Designing a minibinder against a STAS domain-containing protein

A leucine, lying on the same helix as an aspartate and an arginine, is the landmark of this site on a STAS domain-containing protein from Sphingomonadaceae. Nothing here is measured in a lab: all structures are computed, and each effect is called from the predicted interface.

The target sequence: MMRKIVLPARCDRAAAEALLPEFQAALGAGPLSVDASETRQIGQAMLQLLLSARRTGDGATITPSPALLDAARLTGLENALFEGNTV

The starting binder, 92 residues long: SEEEIKEIIEERLEDLKEILKEIEREKSPRIRKLAERIVKIVEKVVKSINAEEALRLVETALNLMSDWVESFDDEFLESVLKPLIEIRKKNN

Computed backbone of the complex, before any changes:
């Protein structure tokens, strides 16, 4: 069963802290889908959380927004976040 | 208008340069190097893309670098990410 986490428009530090338990609960429970399509602002804490979700458990597929793509390109994380979408 | 967007872009670039100065004074060499790279990329790319895309790029860069000044604390980042990293190791 695929789990889905929807990111808010503002993914600041508080949002990352609030979402951490959902990411923990999804770990090991099958493929994770992270929907960031509505995100317009993203900080470093959320970027790190997304990286961890990509590298742990059964992997994660991240649906980006334009702002997330820009942030990933600026920080050199585009491949780490989006390469080889997990099934 | 496009002219109004270009004026906003110039304002945001000045803000970005100010944040870079703060990063150079207060942050680790690794963060300073990343910030310098980001500003160079932004200055180069805004010349070759449309105004709306350029504004989004500059605002995204400004938000990230402001976040580093305000919230980039190695202890904080480790506390947010440590549980995920530890769970991964156990599942290996």
């Amino acid at each position: 069963m695929m789990r889905k986490i929807v990111l808010p428009a503002r993914c600041d530090r508080a949002a990352a802290e609030a979402l951490l338990p959902e990411f923990q609960a999804a770990l090991g429970a099958g493929p994770l889908s992270v929907d960031a399509s509505e995100t317009r602002q993203i900080g470093q804490a959320m970027l790190q959380l997304l990286l961890s979700a990509r590298r742990t458990g059964d992997g994660a597929t991240i649906t980006p927004s334009p702002a997330l793509l820009d942030a990933a390109r600026l920080t050199g994380l585009e491949n780490a976040l989006f390469e080889g979408n997990t099934v | 208008s496009e002219e109004e967007i270009k004026e906003i872009i110039e304002e945001r670039l000045e803000d970005l340069k100010e944040i870079l100065k703060e990063i150079e004074r207060e942050k680790s060499p690794r963060i300073r190097k990343l910030a310098e790279r980001i500003v160079k990329i932004v200055e180069k790319v805004v010349k070759s893309i449309n105004a709306e895309e350029a504004l989004r790029l500059v605002e995204t860069a400004l938000n990230l670098m402001s976040d580093w000044v305000e919230s980039f604390d190695d202890e904080f980042l480790e506390s947010v990410l440590k549980p995920l990293i530890e769970i991964r190791k156990k599942n290996n």

Binder helices 2 and 3 meet at that leucine, target L74. Helix 3 continues toward target Q44, and helix 4 lies by target Q24, Q48 and S52. Every replacement is made in the binder and judged against the parent, the best design so far.

Will L57A, L64I and S71T let the binder engage the target more strongly? Prediction: no, far less strongly. In the parent's helix 3, L57 rests on target D70 and L74, and L64 on target G43 and A71, while loop residue S71 grazes target R13. The new design has no reliable placement. Alanine may leave too little to cover target L74, but the replacements cannot be judged separately.

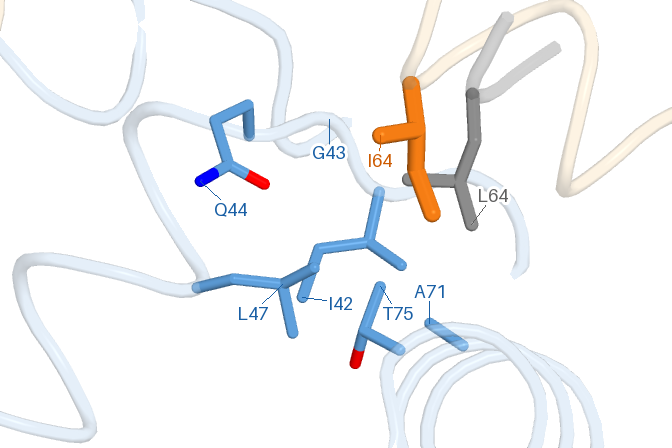
L64I near target G43, Q44 and A71, with the old side chain gray, the new one orange and target residues blue. In every panel, a dashed line is a polar contact in that particular model; a bond that most other predictions lack is treated as absent in the text.

Which direction does affinity move with L81H and R88E? Prediction: downward. In helix 4, L81 lies against target Q48, whereas the histidine meets target R55. Position 88 has no lasting contact with either charge. A polar ring may suit this surface less than leucine, though the charge reversal could also matter.

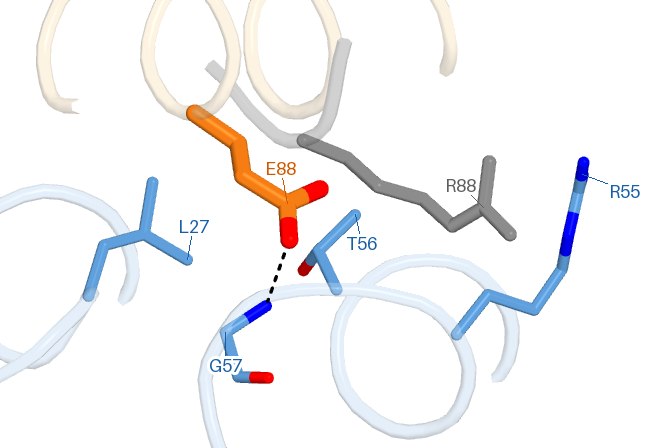
R88E with target L27, R55, T56 and G57.

If the I38M, V42R and W68F variant were made, would it lose grip on the target? Prediction: yes, its grip would loosen greatly. In helix 2, I38 presses on target L74 and V42 just reaches it. W68, in helix 3, lies against target Q44 and hydrogen-bonds to it. The variant finds no dependable position, possibly because arginine brings bulk and charge beside a nonpolar contact.

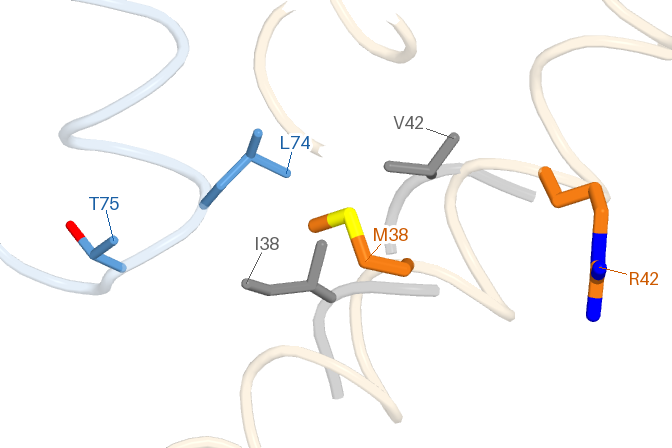
I38M and V42R beside target L74 and T75.

Do V45E and L64I damage binding? Prediction: they don't; binding improves. V45, in helix 2, has no lasting contact, but the glutamate forms a salt bridge with target R73. I64 keeps target A71 and trades target G43 for L47 and T75. Binder D67 settles against target Q44, while binder N63 loses its hydrogen bond to the target I42 backbone. Both the charge pair and the nonpolar fit may help, and L64I evidently need not be harmful. This design becomes the parent.

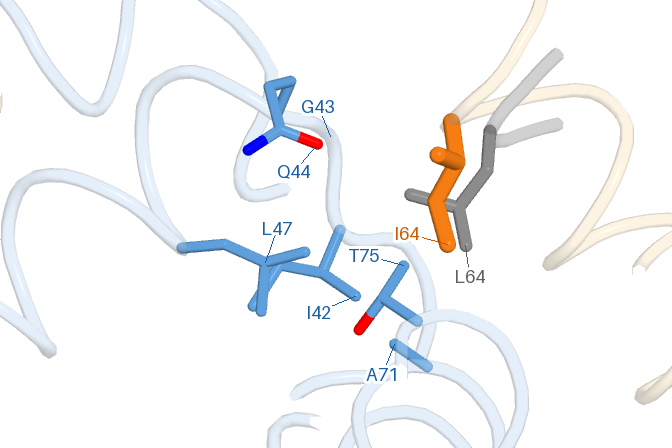
L64I among target G43, L47, A71 and T75.

Will L57K, P83A and N91A let the binder engage more strongly? Prediction: no, less strongly. Lysine exchanges the packing of L57 on target D70 and L74 for a salt bridge to D70. The helix 4 alanines only brush target Q24 and G57, where the old residues had no firm contact. The binder shifts, parting its E45 from target R73 and its F72 from target Q44. The new charge pair seems a poor return for these losses.

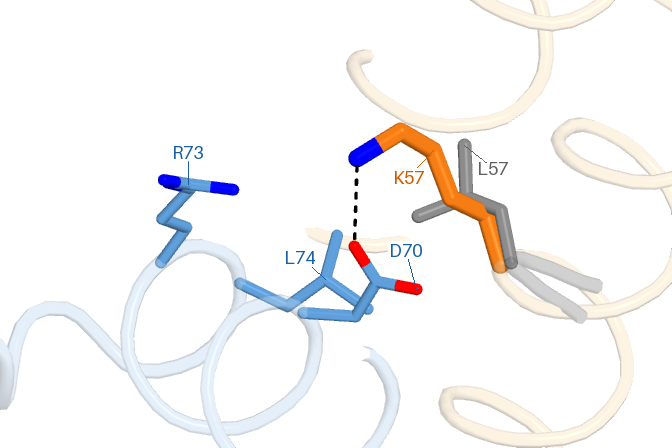
L57K beside target D70, R73 and L74.

Which way does affinity move with W68N and I87T? Prediction: nowhere; it stays about level. N68 hardly reaches target Q44, losing the tryptophan's packing and hydrogen bond. In helix 4, T87 meets target L27, where I87 had no regular partner. As the binder shifts, its L34 reaches target T75 and its R37 hydrogen-bonds to the backbone of target R73 and L74, perhaps compensating.

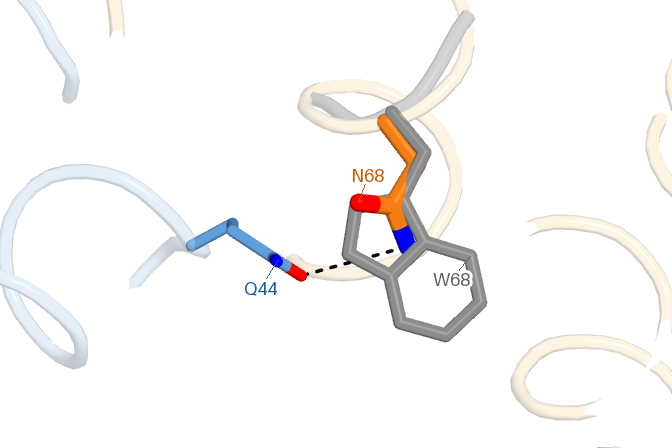
W68N beside target Q44.

Would the L34V and K89R variant lose grip? Prediction: no, its grip stays about the same. Neither position 34 in helix 2 nor position 89 in helix 4 keeps in touch with the target, before or after. Binder L84 gains a contact with target G76, to no evident benefit.

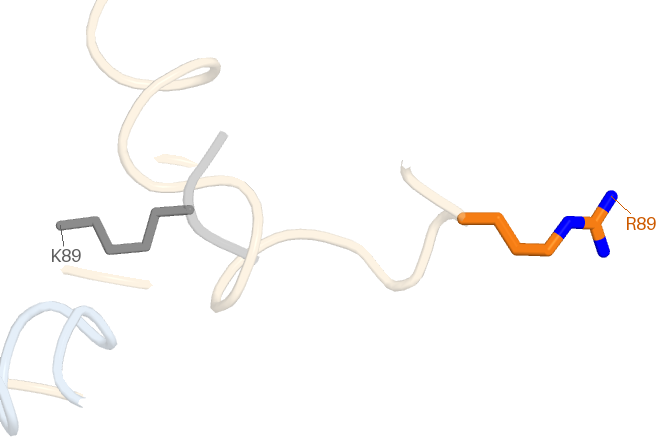
K89R, with the old binder laid onto the new pose and no target residue near enough to draw.

Do L57G, A61F and L84E damage binding? Prediction: they do; binding suffers badly. In this parent, L57 covers target D70 and L74, A61 in helix 3 skims L74, and L84 in helix 4 rests on target L51. The new design cannot be placed with confidence. Glycine removes a side chain and tends to weaken a helix, phenylalanine may crowd the interface, and glutamate puts charge by a leucine. Any could contribute.

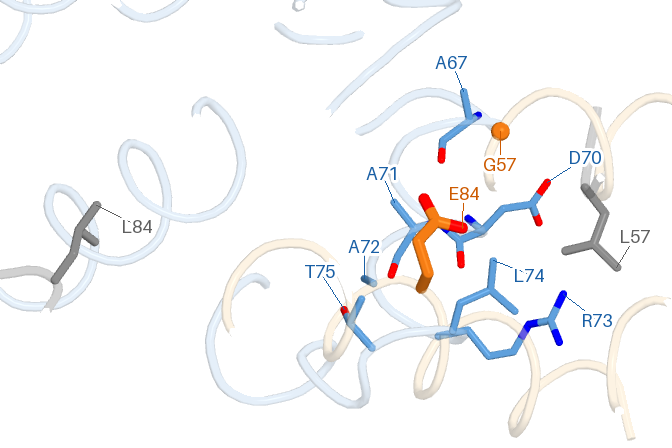
L84E and L57G, with the variant laid onto the earlier design's pose, near target D70, A71 and L74.

Will T60R, I87W and N91S let the binder engage more strongly? Prediction: no, far less strongly. T60, in helix 3, sits on target D70 and A71. Arginine instead lies on target A67 and D70 and forms a salt bridge with D70. W87 reaches target L27, while position 91 stays clear. The binder shifts and gains contacts with target A45 and Q48, but its R56 loses target P66, A67 and the D70 salt bridge. The new arginine may simply displace a well-placed one.

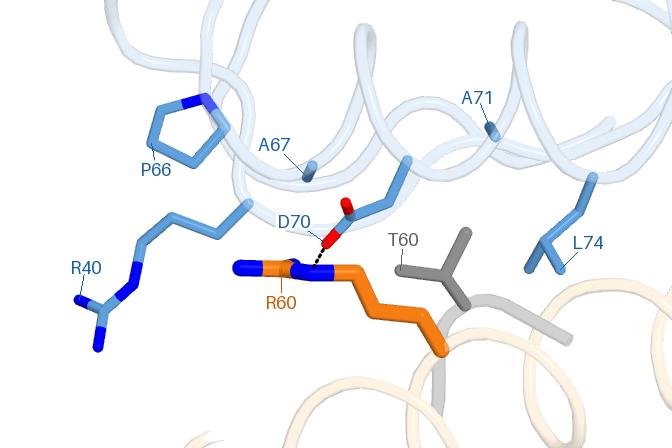
T60R among target P66, A67, D70 and A71.

Which direction does affinity move with T60S, A61M and L84Q? Prediction: steeply downward. Serine gives up the threonine's seat on target D70 and A71 and only grazes target R40, I42 and A67. M61 presses on target A71 and L74, which alanine scarcely approached, and Q84 lets go of target L51. The binder shifts and its L57 leaves target L74, suggesting that methionine intrudes on an already fitted patch.

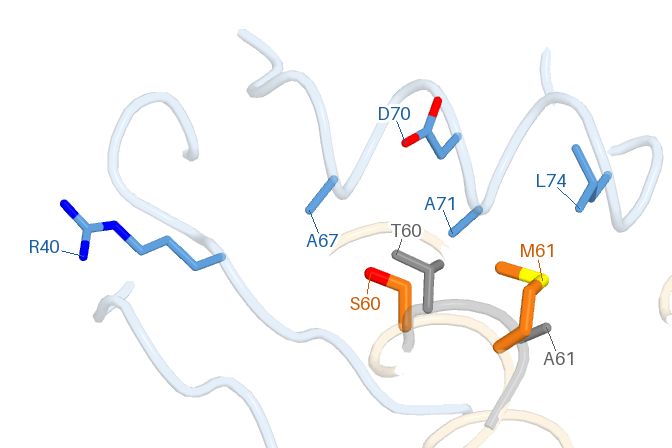
T60S and A61M near target A67, D70, A71 and L74.

If the P83L and L84N variant were made, would it lose grip? Prediction: no, its grip is essentially unchanged. Position 83 has no lasting contact either way, and asparagine drops the contact of L84 with target L51. That contact appears dispensable in this parent, which weakens the case against position 84 in the L84E and L84Q designs.

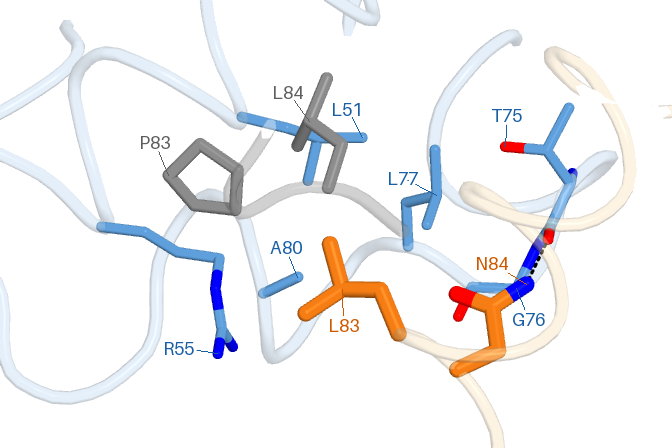
L84N and P83L, with the old binder laid onto the new pose, near target L51, R55 and G76.

Do F76K, V80A and K89Q damage binding? Prediction: they don't; binding is stable. None of these helix 4 positions holds a steady contact in the current parent. K76 brushes target R13, A80 brushes target L20, and Q89 stays away. With a shift, binder L81 gains target Q48 and binder R56 loses target A67. There seems to be little here for these replacements to break.

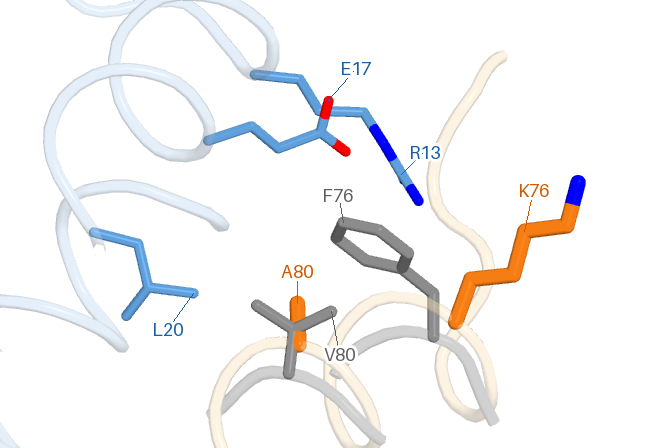
V80A and F76K facing target R13, E17 and L20.

Will L57F and E86Q let the binder engage more strongly? Prediction: no, far less strongly. Phenylalanine lies on target D70 and L74 just as leucine does, and position 86 in helix 4 stays off the target. The contacts do not explain the drop, though a flat, rigid ring may fit less well than leucine.

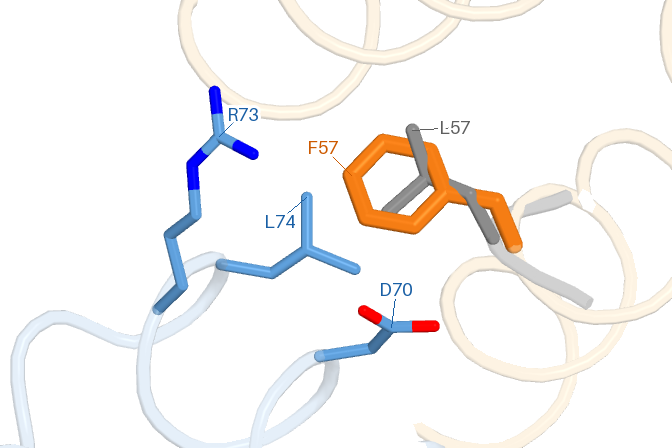
L57F against target D70, R73 and L74.

Which way does affinity move with S71G, F76Y and V80F? Prediction: steeply upward. Position 71 still only skims target R13, but positions 76 and 80 now join the interface. Y76 lies against target R13 and hydrogen-bonds to target E17, a bond phenylalanine cannot make. F80 nestles among target A16, E17, L20, A45 and L49, apparently filling a largely nonpolar hollow beyond valine's reach.

The binder shifts. Its I64 leaves target L47 for Q44 and L74 and gains a backbone hydrogen bond to Q44, while its W68 loses a hydrogen bond to that glutamine. The rings are a plausible source of the gain, although no replacement is tested alone. This design becomes the parent.

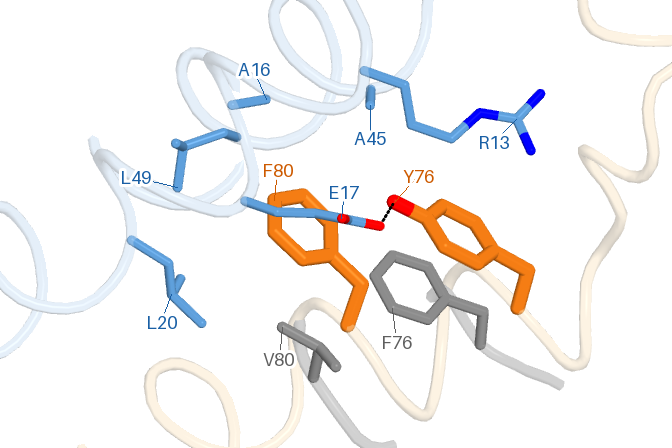
V80F and F76Y among target R13, A16, E17, L20, A45 and L49.

Would the V42A, Y76W and I87A variant lose grip? Prediction: yes, its grip would loosen greatly. Position 42 still grazes target L74. W76 covers target R13, E17 and A45 but lacks the tyrosine's hydrogen bond to E17. A87 meets target L27 in place of Q24 and T56. Binder D67 loses its salt bridge to target R13, and binder I64 loses target L74 and its backbone bond to Q44. Fresh packing on target F23 and L47 apparently cannot make up for this.

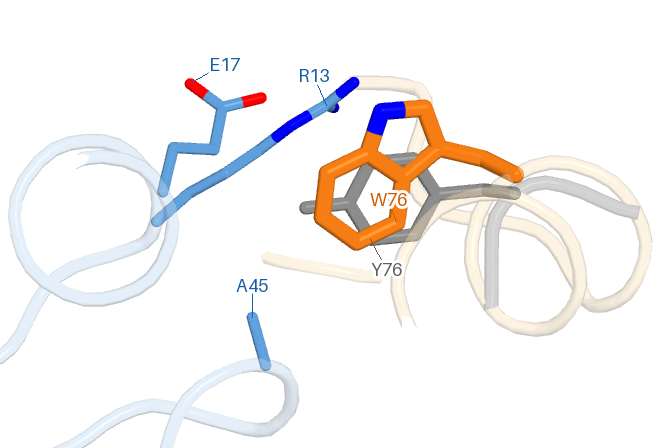
Y76W beside target R13, E17 and A45.

Do L57K and D67K damage binding? Prediction: they do; binding suffers severely. Besides the packing of L57 on target D70 and L74, the parent has D67 in helix 3 paired with target R13, resting on target Q44 and hydrogen-bonded to its backbone. No credible complex emerges with the lysines. K67 would probably repel R13, and K57 has already featured in a weaker design.

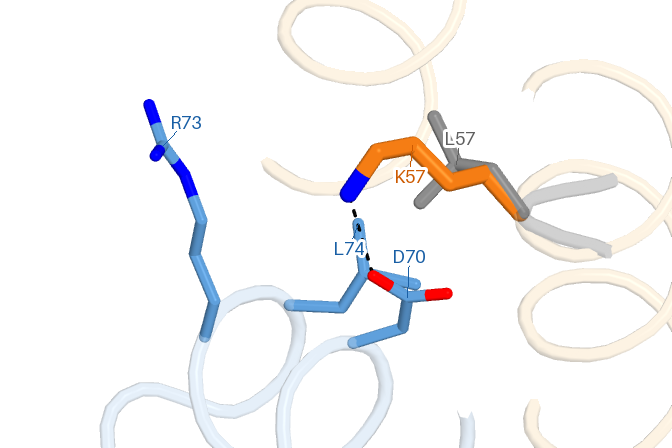
L57K near target D70, R73 and L74.

Will I38L and L84F let the binder engage more strongly? Prediction: no, far less strongly. Position 38 keeps target L74. L84 now sits on target Q24, L27 and S52, whereas phenylalanine spreads across target L20, F23, L27, L49, S52 and T56. Binder I87 gains target L27, but binder L81 loses target S52, binder P83 loses target L20, and binder I64 loses its backbone bond to target Q44. The ring may wedge its neighbors away.

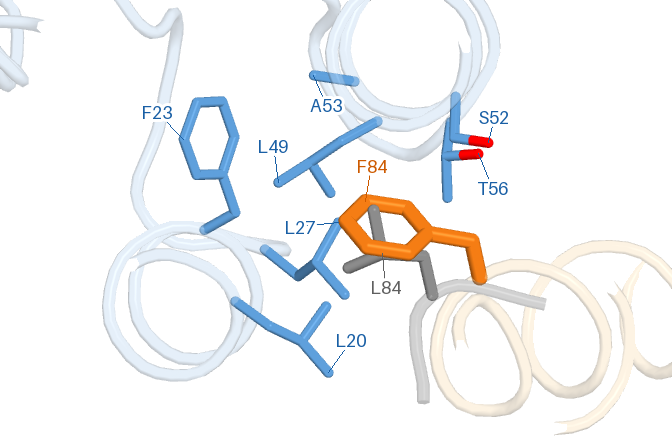
L84F among target L20, F23, L27, L49, S52 and T56.

Which direction does affinity move with L57S and L77Y? Prediction: steeply downward. Serine only skims target D70, R73 and L74, losing the leucine's close fit, while position 77 in helix 4 stays on target Q48. Binder I64 slips from target Q44 and L74 toward L47. The small polar side chain likely leaves L74 poorly covered, though the tyrosine may share the blame.

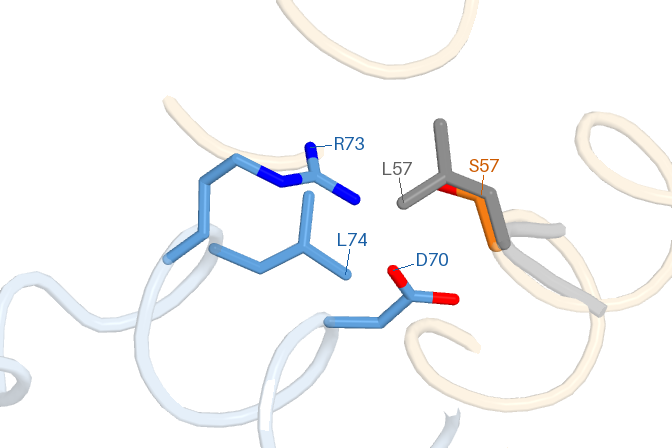
L57S near target D70, R73 and L74.

The best design carries V45E, L64I, S71G, F76Y and V80F. It is predicted to bind far better than the starting binder, with a confidently modelled interface.

Its sequence: SEEEIKEIIEERLEDLKEILKEIEREKSPRIRKLAERIVKIVEKEVKSINAEEALRLVETALNIMSDWVEGFDDEYLESFLKPLIEIRKKNN

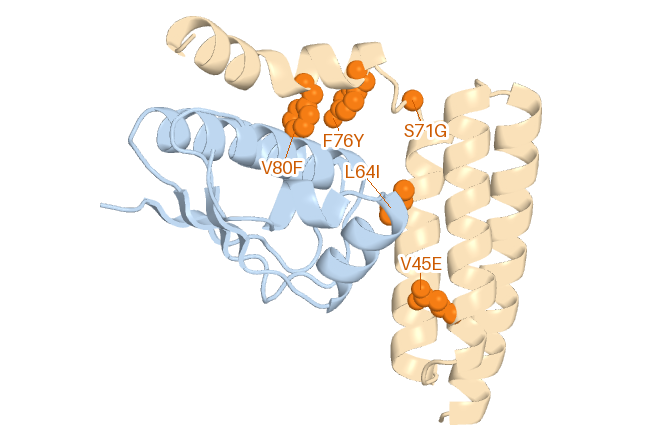
The final complex, with the target pale blue, the binder pale orange and side chains that differ from the start as orange spheres.

The predictions favor a close-fitting cover for target L74, supplied by binder I38, I41, L57, T60 and I64. Leucine at 57 stands out: every design replacing it fares worse, though always with other changes present. Around this patch they favor complementary charges, with binder E45 opposite target R73, binder R56 opposite target D70, and binder D67 opposite target R13.

Along binder helix 4, they favor a tyrosine at 76 to bond with target E17, a phenylalanine at 80 by target L20, A45 and L49, and aliphatic side chains at 77, 81, 84 and 87 along target Q48, S52, Q24 and T56. They argue against positive charge at binder positions 57, 60 and 67, and against extra bulk at 61 or 84, where added contacts come with the loss of established ones.